# Nanobody substitutions against a MoaD family protein

The target is a MoaD family protein from Methanosarcinales.

Target sequence: MVIVKFFSTLRNITEVREAIIEQEGSVYDILNALLSNYGDLKEAIFDEKGDIYINILLNGRNIEYLNGPATMVSQHDTLYLFPPIAGG

Starting nanobody, numbered sequentially along its chain: QVQLQESGGGLVQAGGSLRLSCAASGSVDSILLAGWYRQAPGKLRELVAAIDDDDDTNYADSVKGRFTISRDNAKNTVYLQMNSLKAEDTAVYYCNAIVEYSDPLGIYWGQGTQVTVSS

All structures and outcomes here are computational predictions, with no laboratory measurement behind them.

## N58→W, L105→S and G106→A

In the starting nanobody, our initial template, CDR3 residue L105 nestles against target S8, F82, P83 and I85 and shares a backbone hydrogen bond with A86. Its neighbour G106 and CDR2 residue N58 only graze the target. What happens with N58→W, L105→S and G106→A?

The modelled interface deteriorates sharply, with no reliable placement of the nanobody. Serine probably cannot fill leucine's hydrophobic site, though the other substitutions may contribute.

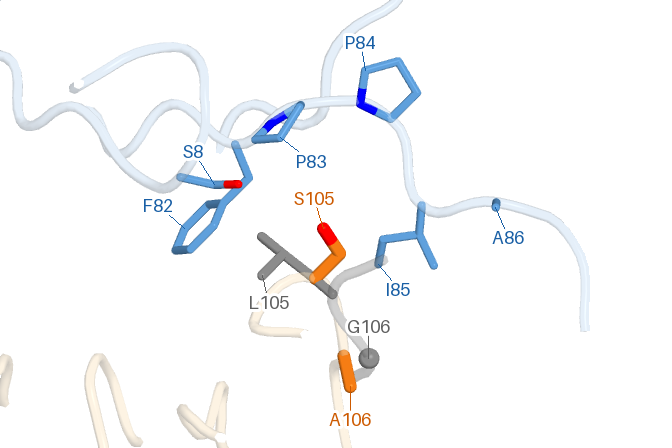
L105→S and G106→A near target S8, F82 and P83 to A86, with old side chains gray, new ones orange and target residues blue. Dashes in these pictures mark polar contacts in a single prediction; the discussion ignores those that don't recur across predictions.

## L32→D

Nanobody L32, in CDR1, rests against target F7 and F82. What does L32→D do?

The modelled interface improves, and this design becomes the template. Aspartate touches the same rings as leucine, so the contacts do not explain the gain.

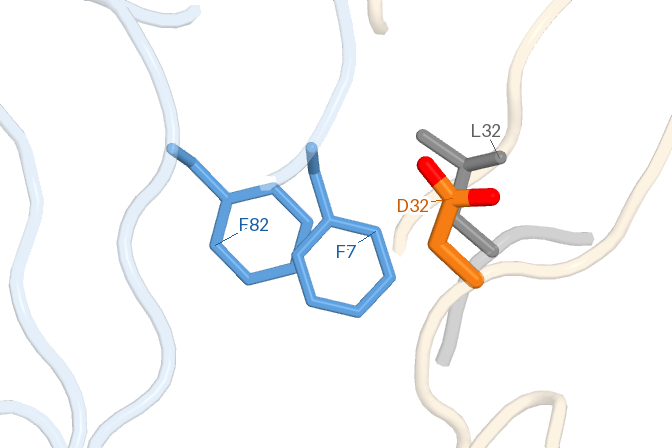
L32→D beside target F7 and F82.

## A50→I, D53→Y and D56→E

In CDR2, A50 brushes target N59 and G60, D53 touches F7 and forms salt bridges with R11 and R17, and D56 pairs with K5. How do A50→I, D53→Y and D56→E fare?

The modelled interface deteriorates greatly, so the template stays. The nanobody shifts: I50 meets target Y80, E56 still pairs with K5, and Y53 lies against F7 and R17 while hydrogen-bonding to E18. Losing D53's charge pairing is a plausible cause, as is losing nanobody contacts with target F82 and G60.

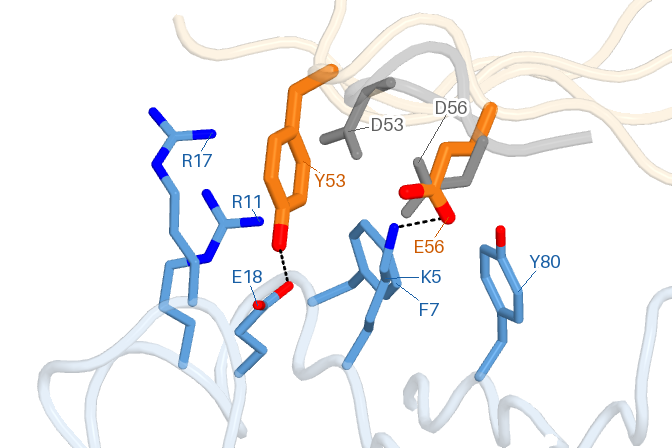
D53→Y and D56→E among target K5, F7, R11, R17, E18 and Y80.

## L33→K, D52→F and D56→Y

CDR1 residue L33 sits against target Y80 and F82. In CDR2, D52 and D56 pair with target K5, and D52 also hydrogen-bonds to Y80. What follows from L33→K, D52→F and D56→Y?

No dependable complex emerges, and the modelled interface deteriorates severely. The design removes acidic partners of target K5 and puts a charge on an aromatic patch; either could be responsible.

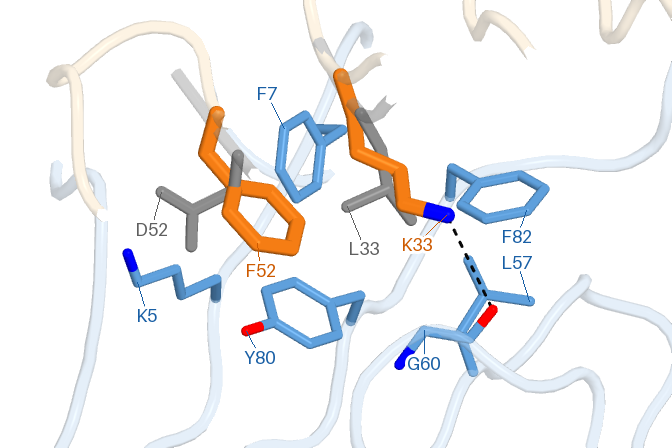
L33→K and D52→F with target K5, F7, L57, G60, Y80 and F82.

## L33→Y, I107→V and Y108→S

Nanobody L33 contacts target Y80 and F82, while in CDR3, I107 leans on target I85 and Y108 has no consistent partner. What is the effect of L33→Y, I107→V and Y108→S?

Together they make the modelled interface deteriorate badly, leaving the nanobody's position uncertain. Tyrosine's hydroxyl may fit poorly at 33, or the smaller side chains may loosen CDR3, but these effects cannot be separated.

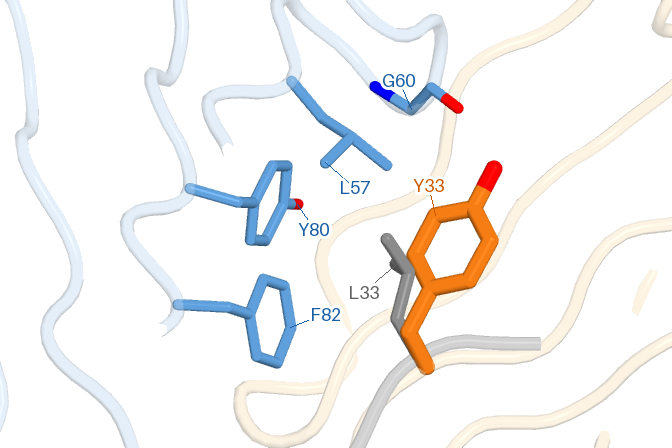
L33→Y, laid onto the template's pose, near target L57, G60, Y80 and F82.

## D52→Y

Nanobody D52 forms a salt bridge with target K5 and lies against Y80, to which it hydrogen-bonds. How does D52→Y compare?

This substitution alone makes the modelled interface deteriorate drastically, and no trustworthy arrangement is found. Tyrosine probably costs the charge pairing while crowding a site suited to a short side chain.

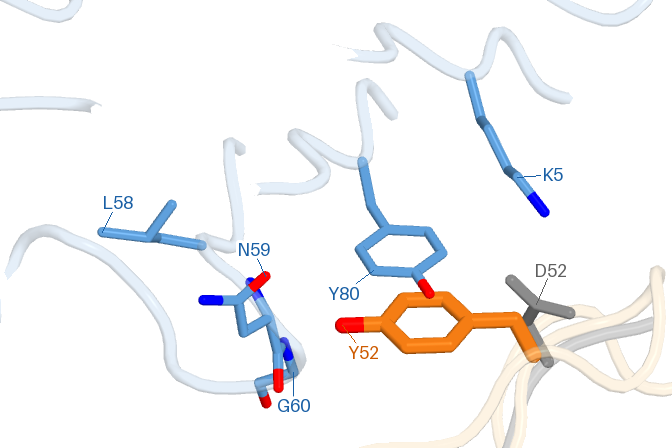
D52→Y, laid onto the template's pose, near target K5, L58, N59, G60 and Y80.

## D32→K, D54→Y and L105→F

Nanobody D32 touches target F7 and F82. CDR2 residue D54 pairs with target K5 and R17, close to the like-charged E18, and L105 occupies the site around target F82. What comes of D32→K, D54→Y and L105→F?

The modelled interface deteriorates steeply and the docking becomes unreliable. Removing acids and adding lysine probably suits the target's basic patch poorly, and phenylalanine may be the wrong shape for leucine's site.

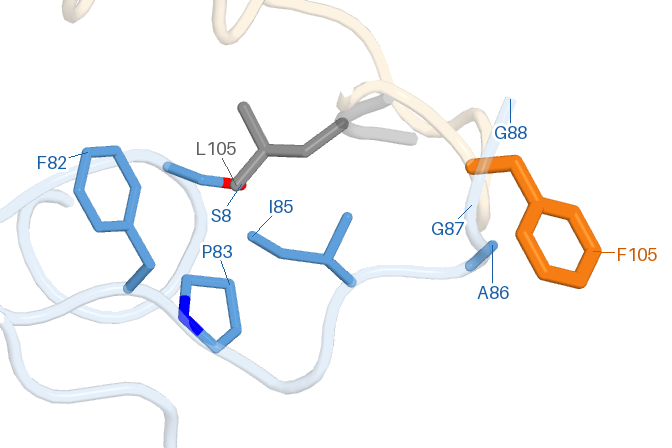
L105→F, laid onto the template's pose, near target S8, F82, P83 and I85 to G88.

## G106→Y

Nanobody G106 makes only glancing contact with target I85. What does G106→Y bring?

The modelled interface deteriorates, so the template keeps glycine. Y106 reaches target A86, and nanobody N58 gains a hydrogen bond to target Y80. These added contacts do not account for the decline.

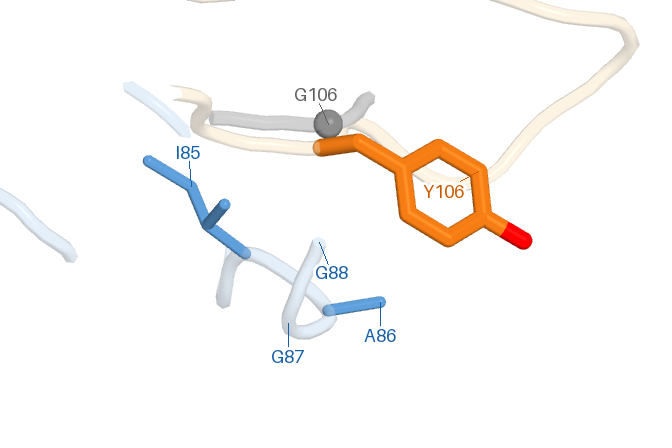
G106→Y beside target I85, A86, G87 and G88.

## L33→R, L105→F and I107→M

Nanobody L33 covers target Y80 and F82, L105 meets S8, F82, P83 and I85, and I107 adjoins I85. Where do L33→R, L105→F and I107→M lead?

They leave the prediction without a credible complex, and the modelled interface deteriorates heavily. A charge at 33 and a ring at 105 are again suspects, although neither is tested alone.

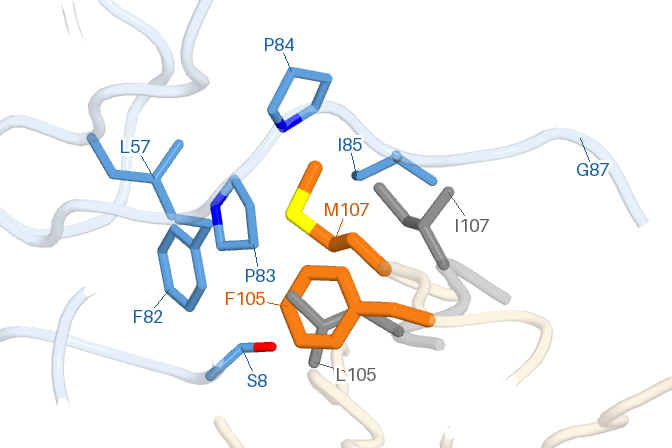
L105→F and I107→M with target S8, L57, F82 to I85, and G87.

## L33→F, P104→F and G106→Y

Nanobody L33 lies on target Y80 and F82, while in CDR3, P104 skims target A86 and G106 skims I85. What results from L33→F, P104→F and G106→Y?

The modelled interface improves greatly, making this design the template. F33 spreads over target L57, G60, Y80 and F82, F104 meets A86, and Y106 lines the target's tail from A86 to G88. Nanobody D52 trades target Y80 for F7.

Broader coverage of the hydrophobic patch and the tail probably helps, but no single substitution can take the credit. Since G106→Y is unfavorable alone, its value may depend on its companions.

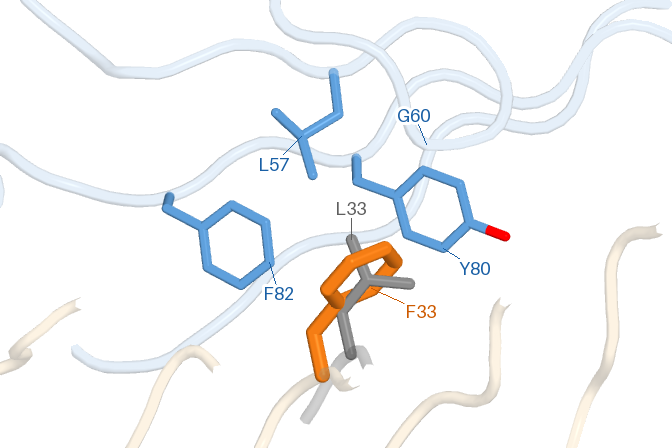
L33→F with target L57, G60, Y80 and F82.

## V28→I, D103→G and I107→Q

Neither V28 in CDR1 nor D103 in CDR3 touches the target consistently. Nanobody I107 rests on target I85 and shares a backbone hydrogen bond with G87. How do V28→I, D103→G and I107→Q perform?

The modelled interface improves, and all three substitutions enter the template. Q107 keeps the backbone bond but leaves target I85, nanobody F33 leaves target G60, and I28 and G103 find no steady partners. The contacts offer no explanation, though the loops may settle more easily.

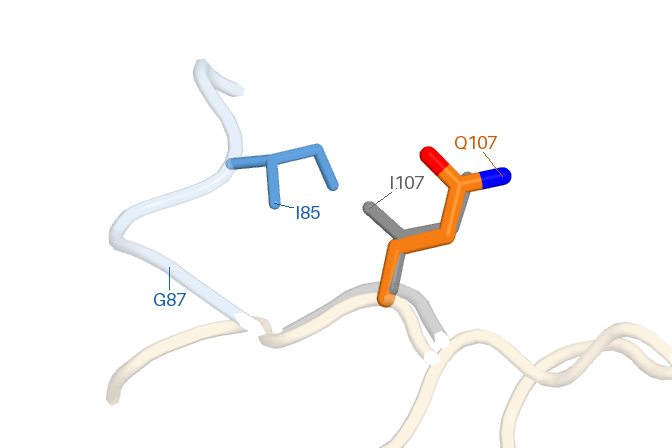
I107→Q beside target I85 and G87.

## F33→P

Nanobody F33 lies across target L57, Y80 and F82. What changes with F33→P?

The modelled interface deteriorates markedly. Proline touches target F7, Y80 and F82 but misses L57, and although nanobody D32 gains a salt bridge with target R11, D52 loses its own with K5. The short, rigid residue probably covers the patch less well and disturbs nearby CDR2.

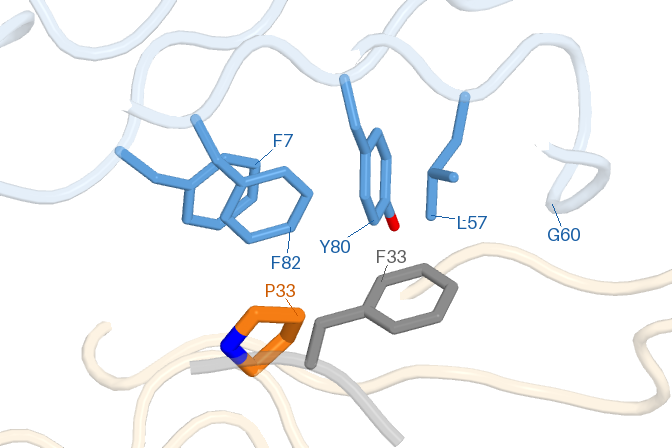
F33→P among target F7, L57, G60, Y80 and F82.

## D52→W

Nanobody D52 now touches target F7 and pairs with K5. What does D52→W make of this site?

A large deterioration of the modelled interface follows. Tryptophan contacts target F7, L57, Y80 and F82, while nanobody F33 loses its hold on that patch. The bulky ring appears to displace F33, and a new salt bridge from nanobody D54 to target K5 does not compensate.

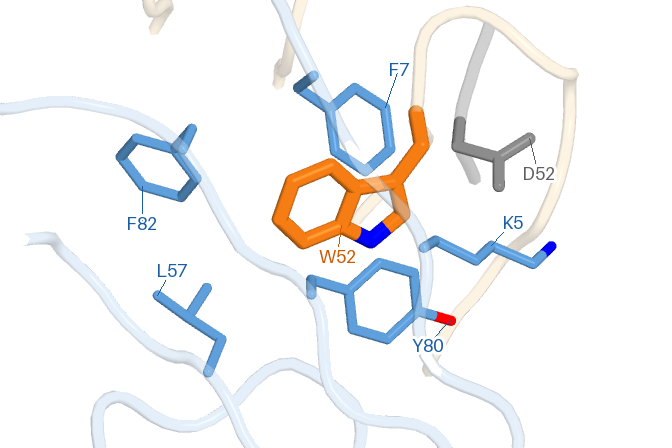
D52→W among target K5, F7, L57, Y80 and F82.

## D54→P, F104→W and Y108→K

Nanobody D54 forms a salt bridge with target R17, F104 touches target A86, and Y108 lies against target G88. How does the design respond to D54→P, F104→W and Y108→K?

Its modelled interface deteriorates substantially. P54 touches target R17 without charge pairing, W104 has no lasting contact, and K108 hardly reaches G88. Nanobody L47 and N58 also lose contact with target G60 and N59, respectively. These scattered losses probably add up.

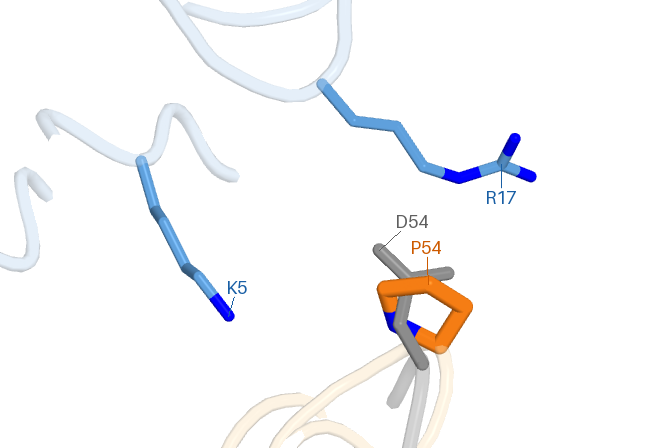
D54→P near target K5 and R17.

## I98→D

Nanobody I98, in CDR3, presses against target F82. What is the result of I98→D?

The modelled interface deteriorates so far that the nanobody cannot be placed with confidence. Burying a carboxylate at this hydrophobic contact is probably costly.

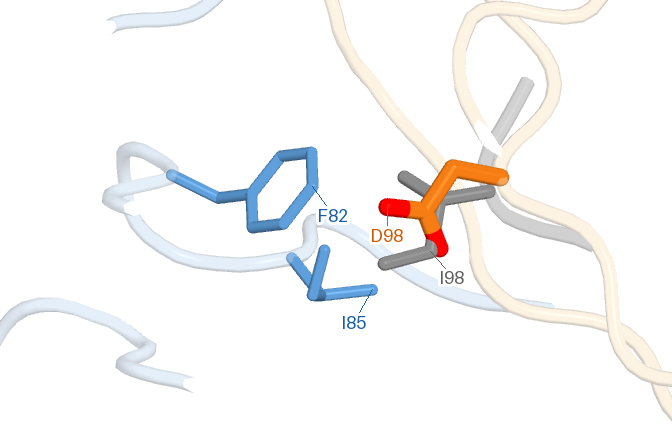
I98→D, laid onto the template's pose, near target F82 and I85.

## L105→R

Nanobody L105 fits among target S8, F82, P83 and I85, with its backbone hydrogen-bonded to A86. How does L105→R turn out?

Here the modelled interface deteriorates strongly. Arginine keeps the backbone bond and adds a hydrogen bond to target S8, but leaves F82 and I85. Nanobody residues 106 to 108 also lose contacts with target G87 and G88. This suggests that leucine's hydrophobic fit steadies CDR3 along the tail.

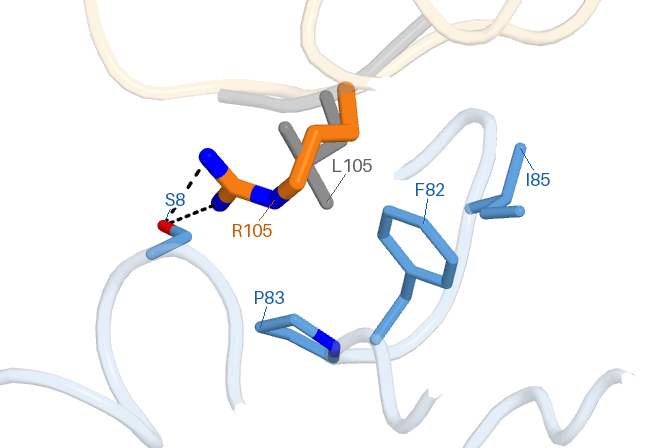
L105→R among target S8, F82, P83 and I85.

## The resulting nanobody

The best design carries V28→I, L32→D, L33→F, D103→G, P104→F, G106→Y and I107→Q. Its modelled interface is confidently predicted and improves greatly on the starting one.

Its sequence: QVQLQESGGGLVQAGGSLRLSCAASGSIDSIDFAGWYRQAPGKLRELVAAIDDDDDTNYADSVKGRFTISRDNAKNTVYLQMNSLKAEDTAVYYCNAIVEYSGFLYQYWGQGTQVTVSS

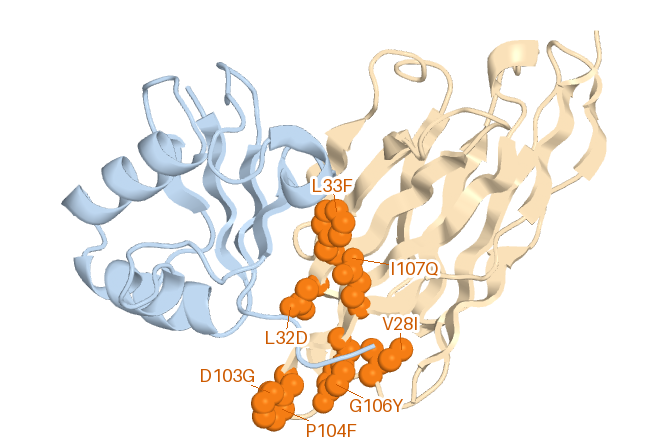
The whole final complex, with the target pale blue, the nanobody pale orange and side chains that differ from the start as orange spheres.

## What this target wants from a binder

The predictions favor a close hydrophobic fit around target F82, supplied by nanobody F33, I98 and L105. Proline at 33, aspartate at 98 and arginine at 105 each do badly alone. Lysine, arginine or tyrosine at 33, and serine or phenylalanine at 105, appear only in unfavorable combinations, so the evidence against them is weaker.

Beside this core, the predictions favor an acidic CDR2, with D52 and D56 facing target K5, D53 facing R11 and R17, and D54 facing R17. Large aromatic residues at 52 are best avoided. In CDR1, aspartate is preferred to leucine at 32, for reasons the contacts leave unclear.

Along target A86 to G88, the favored design uses nanobody F104, Y106 and Y108, plus backbone hydrogen bonds from 105 and 107, though Y106 is supported only in combination. Framework Y37 and L47, with CDR2 residue N58, meet the target's N59 to R61 loop. Overall, the predictions favor additions that preserve the hydrophobic core and its neighbouring salt bridges over new contacts gained at their expense.